# Editing a minibinder against a cyanobacterial transposase family protein

## The starting design

The starting design was a 92-residue minibinder that lay strand to strand against a transposase family protein from Cyanophyceae. The target sequence may represent a single domain of that protein.

Target sequence: MTYEQVKSLKSEDFKRLCGVRPDTFNEMLEVVRSLHRTKQKTGRPGKLSLEDQLLMTLEYWREYRTYFHIGQSWGVNESTAYRIIRKIEDTLTKSAYLLFFG

Starting binder sequence: MKMVAEIRARKKGAKGLSTHLVERQVPDDITRNQMIDLLLELVLSFRADGFPEVNTILLLKMTKNGPEPAARLILKKGMSNAEVKAFLAKFQ

Modelled complex:
């Protein structure tokens, strides 16, 4: 599910689909946007917004699926999914988080 | 039951992160506080064993239906052991 598809959901439905409340998602996204602007090396990524890259990473964390399956779900190849998730994870180490599932 | 921790950490002197799987036997009714204690133990033990930067830990319950994510810890770069302990204490 892309960010455009979920951005207007009520908080409870957003959390069910994305794994975090909208406020938490926005906090994480601001961290990602901050480092992306300061560390941009090339033009825009051609395929996925930063919002979608964060959603992909949250799906990976929540679902314990292979990078291949995440890639299929997002229309990117496995190595692209790996690279995005690793980038977002490294970016999010500007802060600390503890998430419980279930 | 068995839990597996998937730990991404940087070995002293390495440029990149490596992935490590660690098994632990835990009570079938493991609580959040018990998972927090396990997370702290894993961070401290990895750091003592030559991995000064522990990036993330994913805890998996190994159920009859396969691995089920239970918790994920993400650490801020450069957190001291005391800072990690203080951060985790907020959830207890």
């Amino acid at each position: 599910m892309t960010y455009e598809q979920v951005k207007s959901l009520k908080s409870e439905d957003f959390k069910r689909l994305c794994g975090v409340r909208p406020d938490t998602f926005n906090e994480m996204l601001e961290v990602v946007r901050s480092l992306h602007r300061t560390k941009q090396k090339t033009g825009r990524p051609g395929k996925l917004s930063l919002e979608d890259q964060l959603l992909m990473t949250l799906e990976y964390w929540r679902e314990y699926r292979t990078y291949f399956h995440i890639g299929q779900s997002w229309g990117v190849n496995e190595s692209t999914a790996y690279r995005i998730i690793r980038k977002i994870e490294d970016t999010l180490t500007k802060s600390a988080y503890l998430l419980f599932f279930g | 039951m068995k839990m597996v921790a998937e730990i991404r950490a940087r070995k002293k002197g390495a440029k990149g992160l490596s992935t490590h799987l660690v098994e632990r036997q835990v009570p079938d009714d493991i609580t959040r506080n018990q998972m927090i204690d396990l997370l702290l133990e894993l961070v401290l033990s990895f750091r003592a064993d030559g991995f000064p930067e522990v990036n993330t830990i994913l805890l998996l319950k190994m159920t009859k239906n396969g691995p089920e994510p239970a918790a994920r810890l993400i650490l801020k770069k450069g957190m001291s052991n005391a800072e990690v302990k203080a951060f985790l204490a907020k959830f207890q």

In the binder's fourth strand, A70, R72 and I74 formed backbone hydrogen bonds with target F101, L99 and Y97, respectively. K76 and K77 in the following loop extended this pairing to target S95 and T93. The side chains of R72 and I74 rested against target W61, while binder L58, L60, P67 and P69 gathered around target Y64. From the binder's helices, R32, M35, I36, F87 and F91 together covered target L98 and F100.

All structures and effects described here were predicted by computation and evaluated at the interface, not measured. Each variant was built from and compared with the reference, the best design up to that point.

## Variant 1: L58I and I74R

L58I in the third strand and I74R in the fourth gave a variant inferior by the score, and the starting design remained the reference. Position 58 lost target Y64. R74 kept its contacts with target Y97 but left W61 for T93. Losing hydrophobic cover on the aromatic rings may have been the cost, though neither edit was isolated.

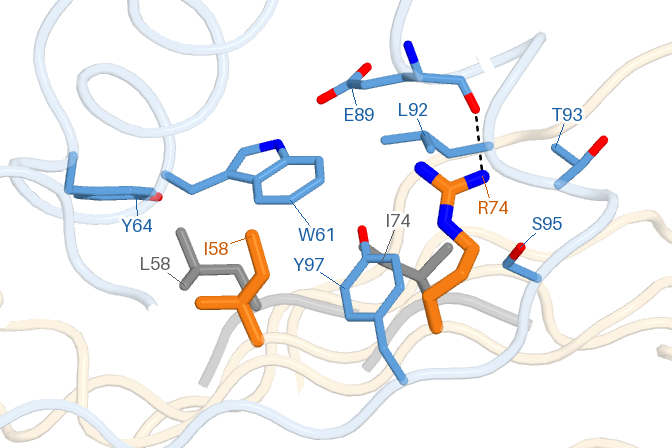
I74R and L58I, with old side chains in gray, new ones in orange, and target residues including W61, Y64, T93 and Y97 in blue. Throughout, dashed lines are the polar contacts of just the one model drawn; the text follows the consensus of the predictions, so the two can differ.

## Variant 2: L60A and A71T

The strand edits L60A and A71T left the score about level and were not kept. Alanine at 60 no longer reached target Y64. T71 stayed against target F100 and added a hydrogen bond to the backbone of L99, which binder I74 now also touched. The loss and gains may have cancelled, or each may have mattered little.

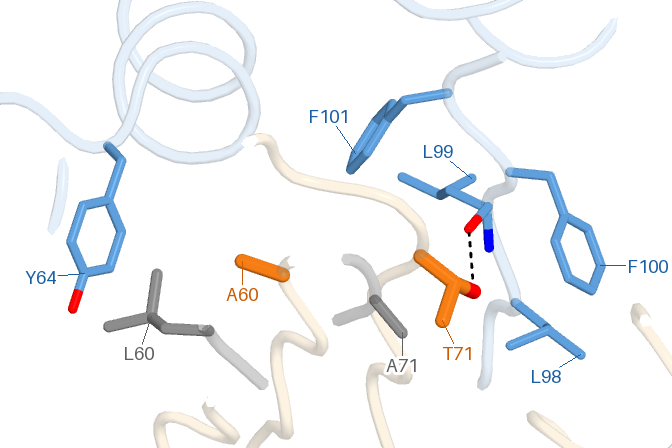
A71T and L60A with target Y64, L99 and F100.

## Variant 3: L17E and K76S

No appreciable change in affinity was predicted for the loop edits L17E and K76S, so the reference stood. Position 17, previously without a steady contact, formed a salt bridge with target R86, and binder R8 formed another with target E89. S76 still touched target S95 but lost the backbone bond to it and the packing against K94, possibly offsetting the new charge pairs.

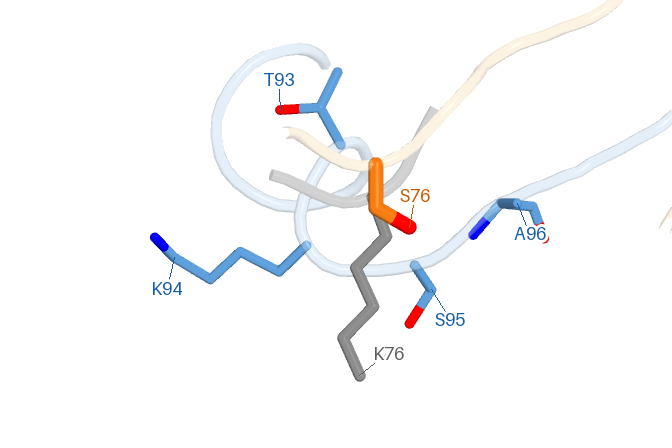
K76S beside target T93, K94, S95 and A96.

## Variant 4: H20N and N55Q

With H20N in the second strand and N55Q in the third, the design was superior by the score and became the reference. Position 20 had no steady target contact before or after. N55 had only grazed target T93, whereas glutamine, longer by one methylene, settled against it. This made N55Q the likelier contributor, although it was not tested alone.

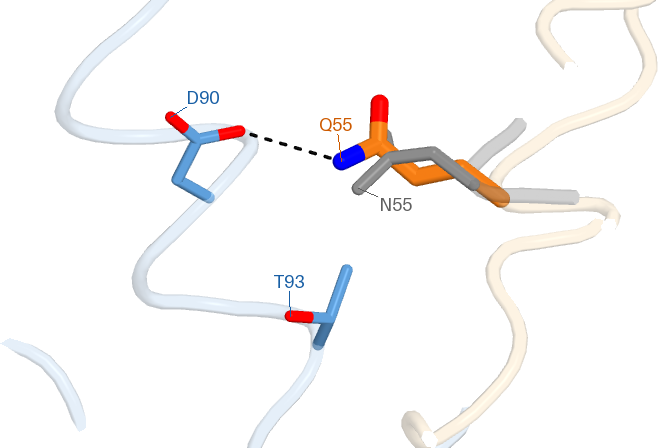
N55Q near target D90 and T93.

## Variant 5: E53D and I74V

E53D and I74V, each shortening a strand side chain, were expected to reduce affinity and were dropped. Neither residue at 53 engaged the target, and V74 retained the packing against target W61 and Y97 and the backbone bond to Y97. Valine may have filled the space less completely, but the contacts did not explain the decline.

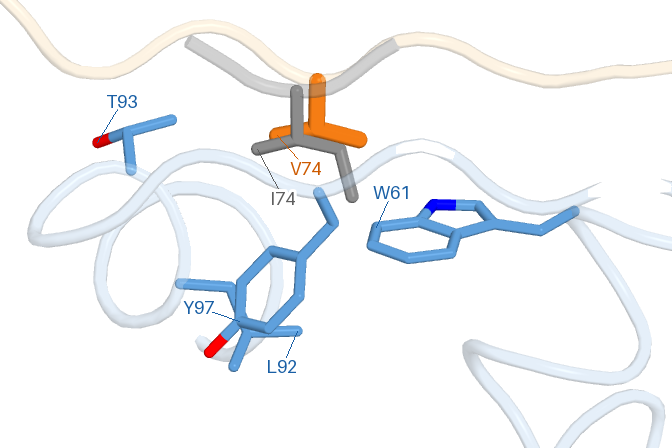
I74V among target W61, L92, T93 and Y97.

## Variant 6: L58E

The single third-strand edit L58E was expected to enhance affinity and was carried forward. Leucine had leaned on target Y64, while glutamate only brushed target W61. Elsewhere, binder R72 gained a salt bridge with target E89, and binder I74 gained packing against target T93. The benefit therefore seemed indirect, perhaps arising from a repositioning of neighboring side chains.

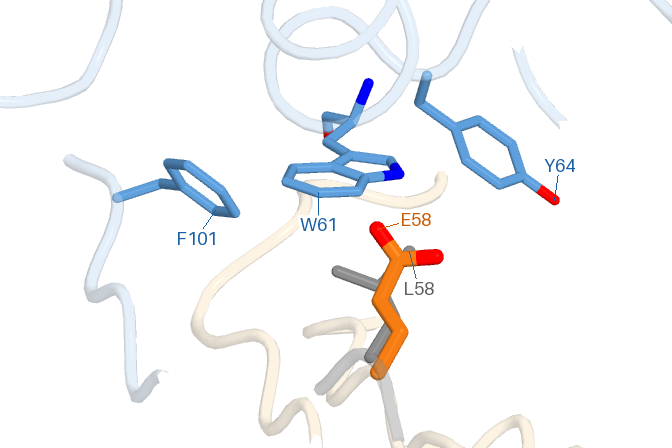
L58E with target W61, Y64 and F101.

## Variant 7: L60E

L60E, further along the same strand, proved inferior by the score and was discarded. Glutamate lay against target Y64 as leucine had, but binder R72 lost its salt bridge with target E89 and binder R8 its packing against target R86. A carboxylate may have been a poor partner for the tyrosine ring, particularly with binder E58 nearby.

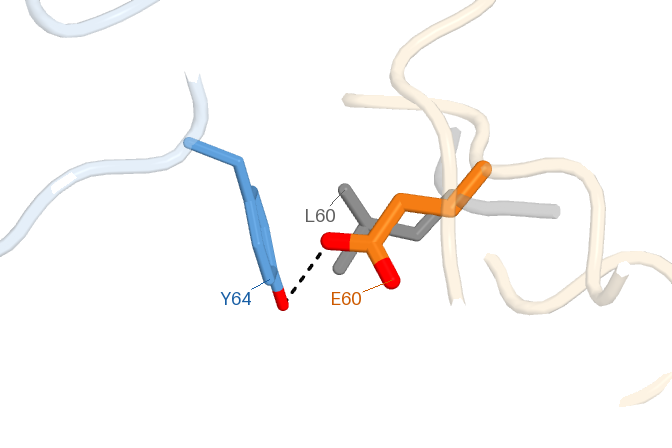
L60E beside target Y64.

## Variant 8: R72A

Predicted affinity fell with R72A in the fourth strand, and arginine was retained. Alanine preserved the backbone bond to target L99 and the contact with F101, but gave up both the packing against W61 and the salt bridge with E89. The long side chain thus appeared to add something beyond strand pairing.

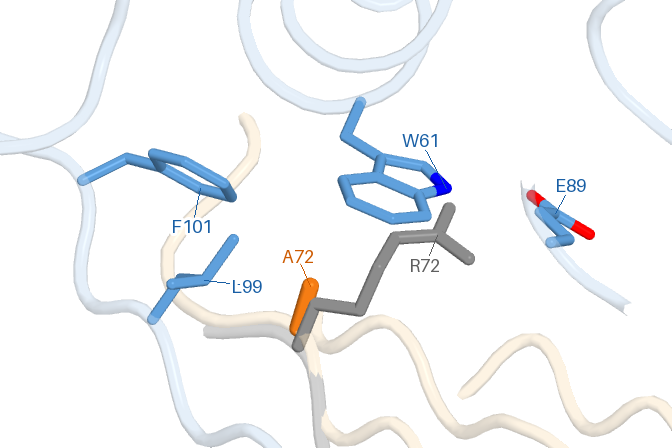
R72A with target W61, E89, L99 and F101.

## Variant 9: L39P and R72F

Combining L39P in the first helix with R72F produced a design far inferior by the score, which was rejected. In the reference, L39 had skimmed target L98, and R72 had engaged target W61, E89, L99 and F101. The variant could not be placed reliably on the target, so its contacts were unknown. Proline may have disrupted the helix, but the phenylalanine could also have contributed.

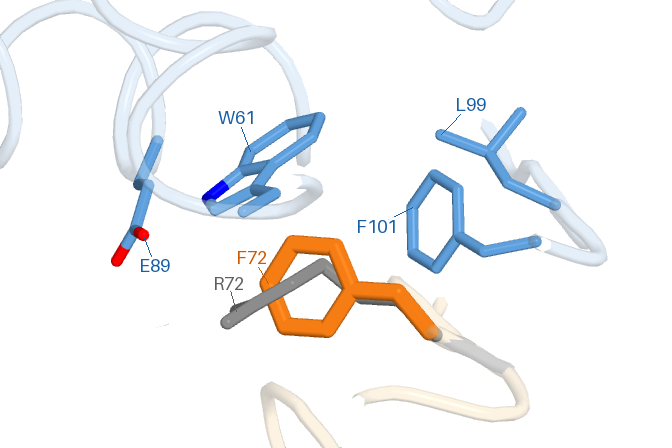
R72F, overlaid on the reference's pose, with target W61, E89, L99 and F101.

## Variant 10: K76E

The loop edit K76E was expected to reduce affinity sharply and was not adopted. Glutamate remained against target K94 and S95, but the backbone bond to S95 disappeared. Variant 3 had lost that bond without a net penalty, though alongside another edit, so the negative charge itself may have been unfavorable here.

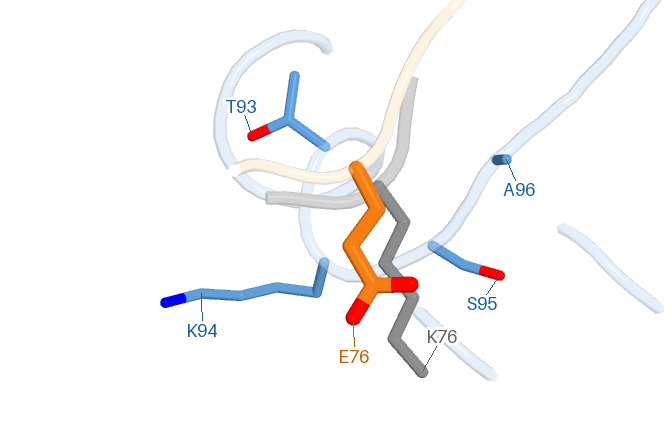
K76E beside target T93, K94, S95 and A96.

## Variant 11: R72Y

By the score, R72Y was inferior, leaving the reference unchanged. Tyrosine kept the packing against target W61 and F101 and the backbone bond to L99, and formed hydrogen bonds to W61 and E89 in place of the salt bridge. Binder E6 also gained a hydrogen bond to target Y64. The added bonds did not translate into a benefit, perhaps because a rigid ring fitted less well than a flexible chain.

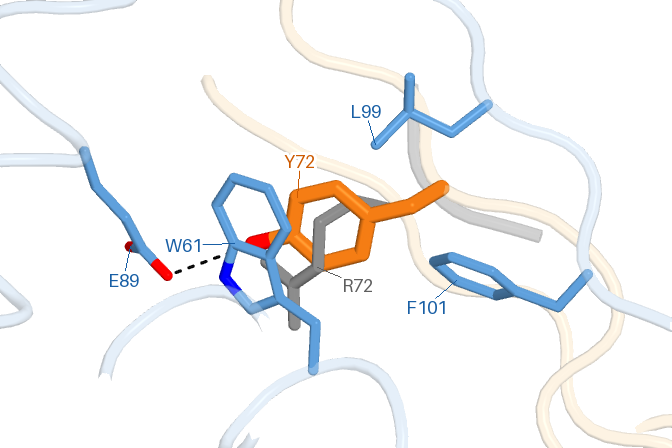
R72Y among target W61, E89, L99 and F101.

## Variant 12: I36S and I74L

A large reduction in affinity was predicted for I36S in the first helix together with I74L, and both were set aside. I36 had covered target L98 and F100, while I74 had sat against target W61, T93 and Y97. No dependable binding arrangement emerged for the variant. Making one hydrophobic site polar while reshaping another may have undermined the interface, but their shares could not be separated.

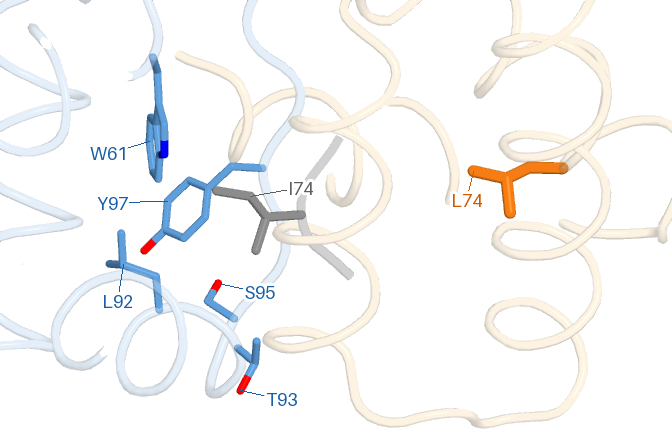
I74L, superimposed on the reference's pose, with target W61, L92, T93 and Y97.

## Variant 13: L60W and F87W

L60W and the second-helix edit F87W were together far inferior by the score and went no further. The tryptophans kept their predecessors' partners, target Y64 for position 60 and target A96, Y97 and L98 for position 87. However, binder R8, P69 and M79 lost their packing against target R86, Y64 and A96, respectively, suggesting that the extra bulk disturbed the surrounding fit.

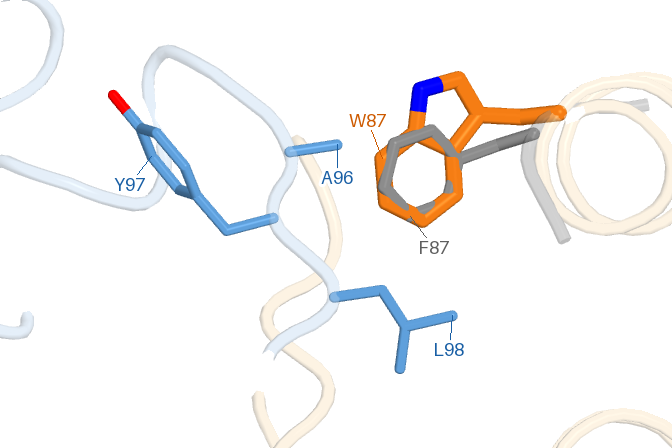
F87W with target A96, Y97 and L98.

## Variant 14: R8Y and R72I

R8Y in the first strand, paired with R72I, was expected to reduce affinity greatly, and the reference held. Y8 removed a like-charge approach to target R86 but made no steady contact. I72 kept target L99 and F101 while losing W61 and E89. Binder I36 and P69 also lost target L98 and Y64, and binder K76 lost its backbone bond to target S95. The disturbance was widespread and could not be assigned to either edit.

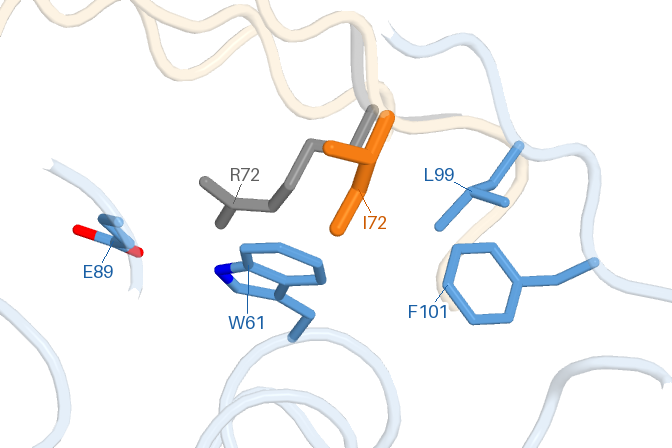
R72I near target W61, E89, L99 and F101.

## Variant 15: R32E

R32E in the first helix was comparable to the reference by the score and was not retained. Glutamate rested on target F100 as arginine had, suggesting that this contact depended little on charge. Binder R8 lost its packing against target R86, and binder R72 its salt bridge with target E89. The same losses had accompanied L60E, so they probably did not explain that decline on their own.

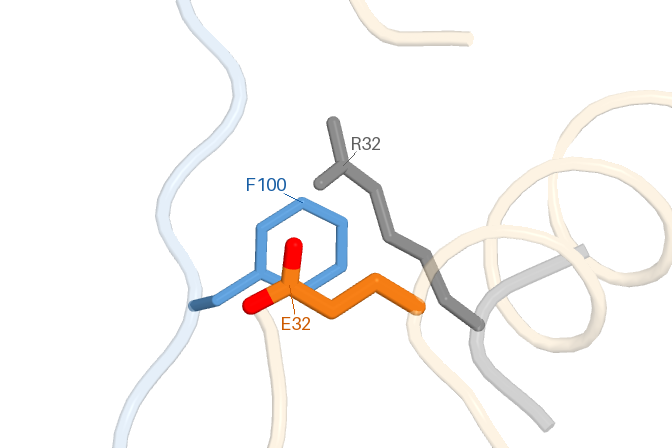
R32E beside target F100.

## Variant 16: R72M

R72M was superior by the score and entered the reference. Methionine gave up the salt bridge with target E89 but maintained the packing against W61 and F101 and the backbone bond to L99. Binder E58 also came into fuller contact with target W61. A flexible, unbranched, nonpolar chain plausibly suited these aromatic rings while avoiding the cost of partly burying a charge.

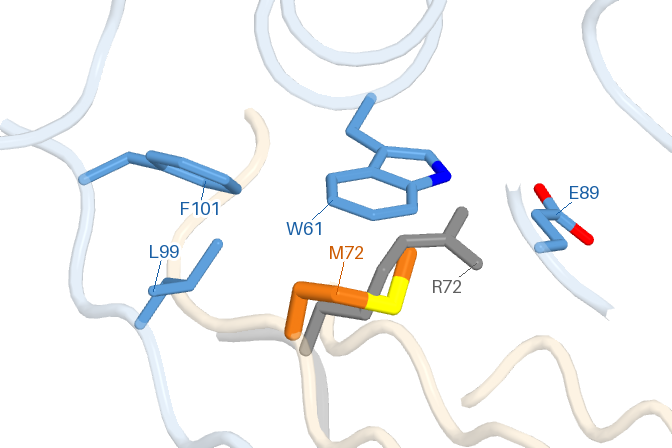
R72M with target W61, E89, L99 and F101.

## Variant 17: E58R and K61A

Enhanced affinity was expected from the third-strand edits E58R and K61A, and both were kept. R58 continued to lie against target W61 and added hydrogen bonds to the backbone of target Y60 and W61, while binder P69 gained contact with target E63. Binder position 61 had no steady target contact in either form. Arginine's reach and ability to donate hydrogen bonds offered a likely explanation, although a contribution from K61A could not be excluded.

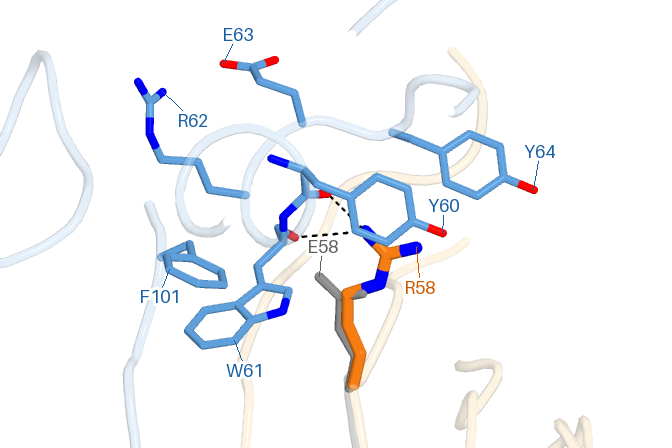
E58R with target Y60, W61, R62, E63 and Y64.

## Variant 18: L39A

The first-helix edit L39A made little difference to predicted affinity, and leucine stayed. Its marginal contact with target L98 vanished, as did the contact between binder P69 and target E63. Neither seemed important to the interface.

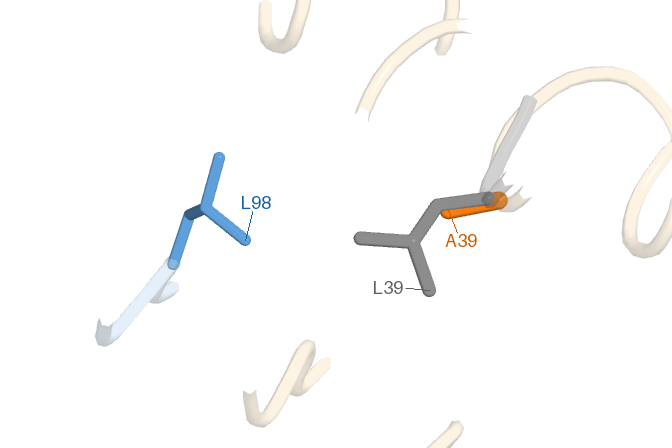
L39A near target L98.

## Variant 19: L60V and F87Y

The variant carrying L60V and F87Y scored on a par with the reference and did not replace it. V60 still met target Y64. Y87 formed hydrogen bonds to the backbone of target A96, Y97 and L98 but no longer packed against L98. Binder P69 lost target W61 and F101, and binder M79 lost target A96, so the polar gains may have been balanced by poorer packing.

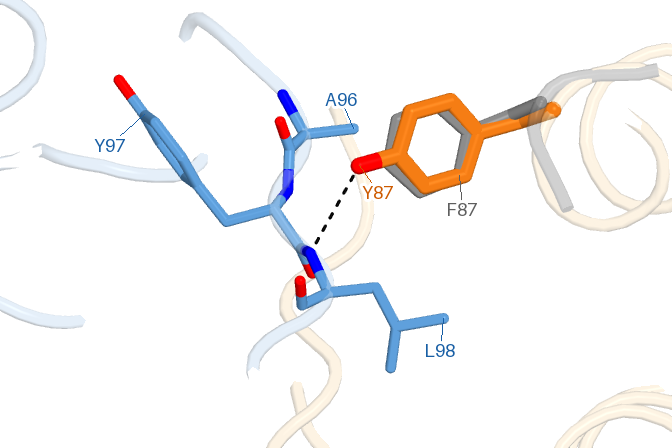
F87Y alongside target A96, Y97 and L98.

## The final design

The best design was variant 17, which differed from the start by H20N, N55Q, L58R, K61A and R72M. It was far superior to the starting design by the score, and its interface was predicted with confidence.

Final binder sequence: MKMVAEIRARKKGAKGLSTNLVERQVPDDITRNQMIDLLLELVLSFRADGFPEVQTIRLLAMTKNGPEPAAMLILKKGMSNAEVKAFLAKFQ

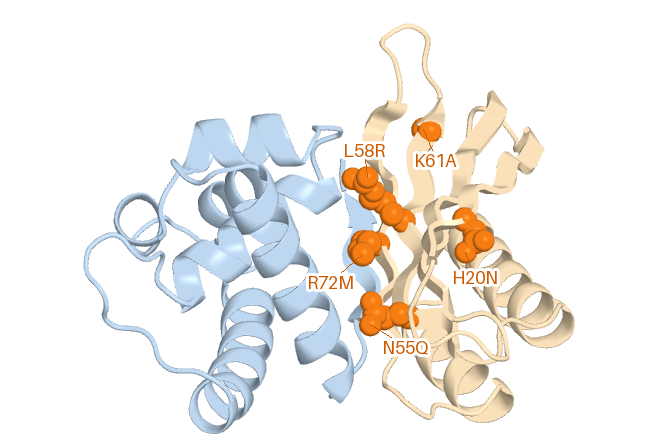
The whole final complex, with the target in pale blue, the binder in pale orange, and side chains that differ from the start as orange spheres.

## What this target wants from a binder

The predictions favored a binder whose residues 70 to 74 paired with the target strand from Y97 to F101, with the following loop bonded to target S95 and T93. Against target W61 and F101, binder position 72 did best with a long, flexible, nonpolar side chain: methionine surpassed arginine, which surpassed alanine and tyrosine. Isoleucine remained the choice at 74, although its replacements were all tested alongside other edits.

Around this core, the best-scoring combination placed binder Q55 against target T93 and a long hydrogen-bond donor, R58, at the backbone of target Y60 and W61. It kept binder L60, P67 and P69 around target Y64, and the hydrophobic M35, I36, F87 and F91 over target L98 and F100. Glutamate at binder position 32 and alanine at 39 were tolerated.

The predictions disfavored glutamate at binder position 60 and especially at 76. Paired edits also suggested caution with proline in the first helix, a small polar residue at 36, and tryptophans at 60 and 87. Extra hydrogen bonds and salt bridges did not reliably improve the score, and appeared most useful when the strand pairing and the packing around the target's aromatic residues were preserved.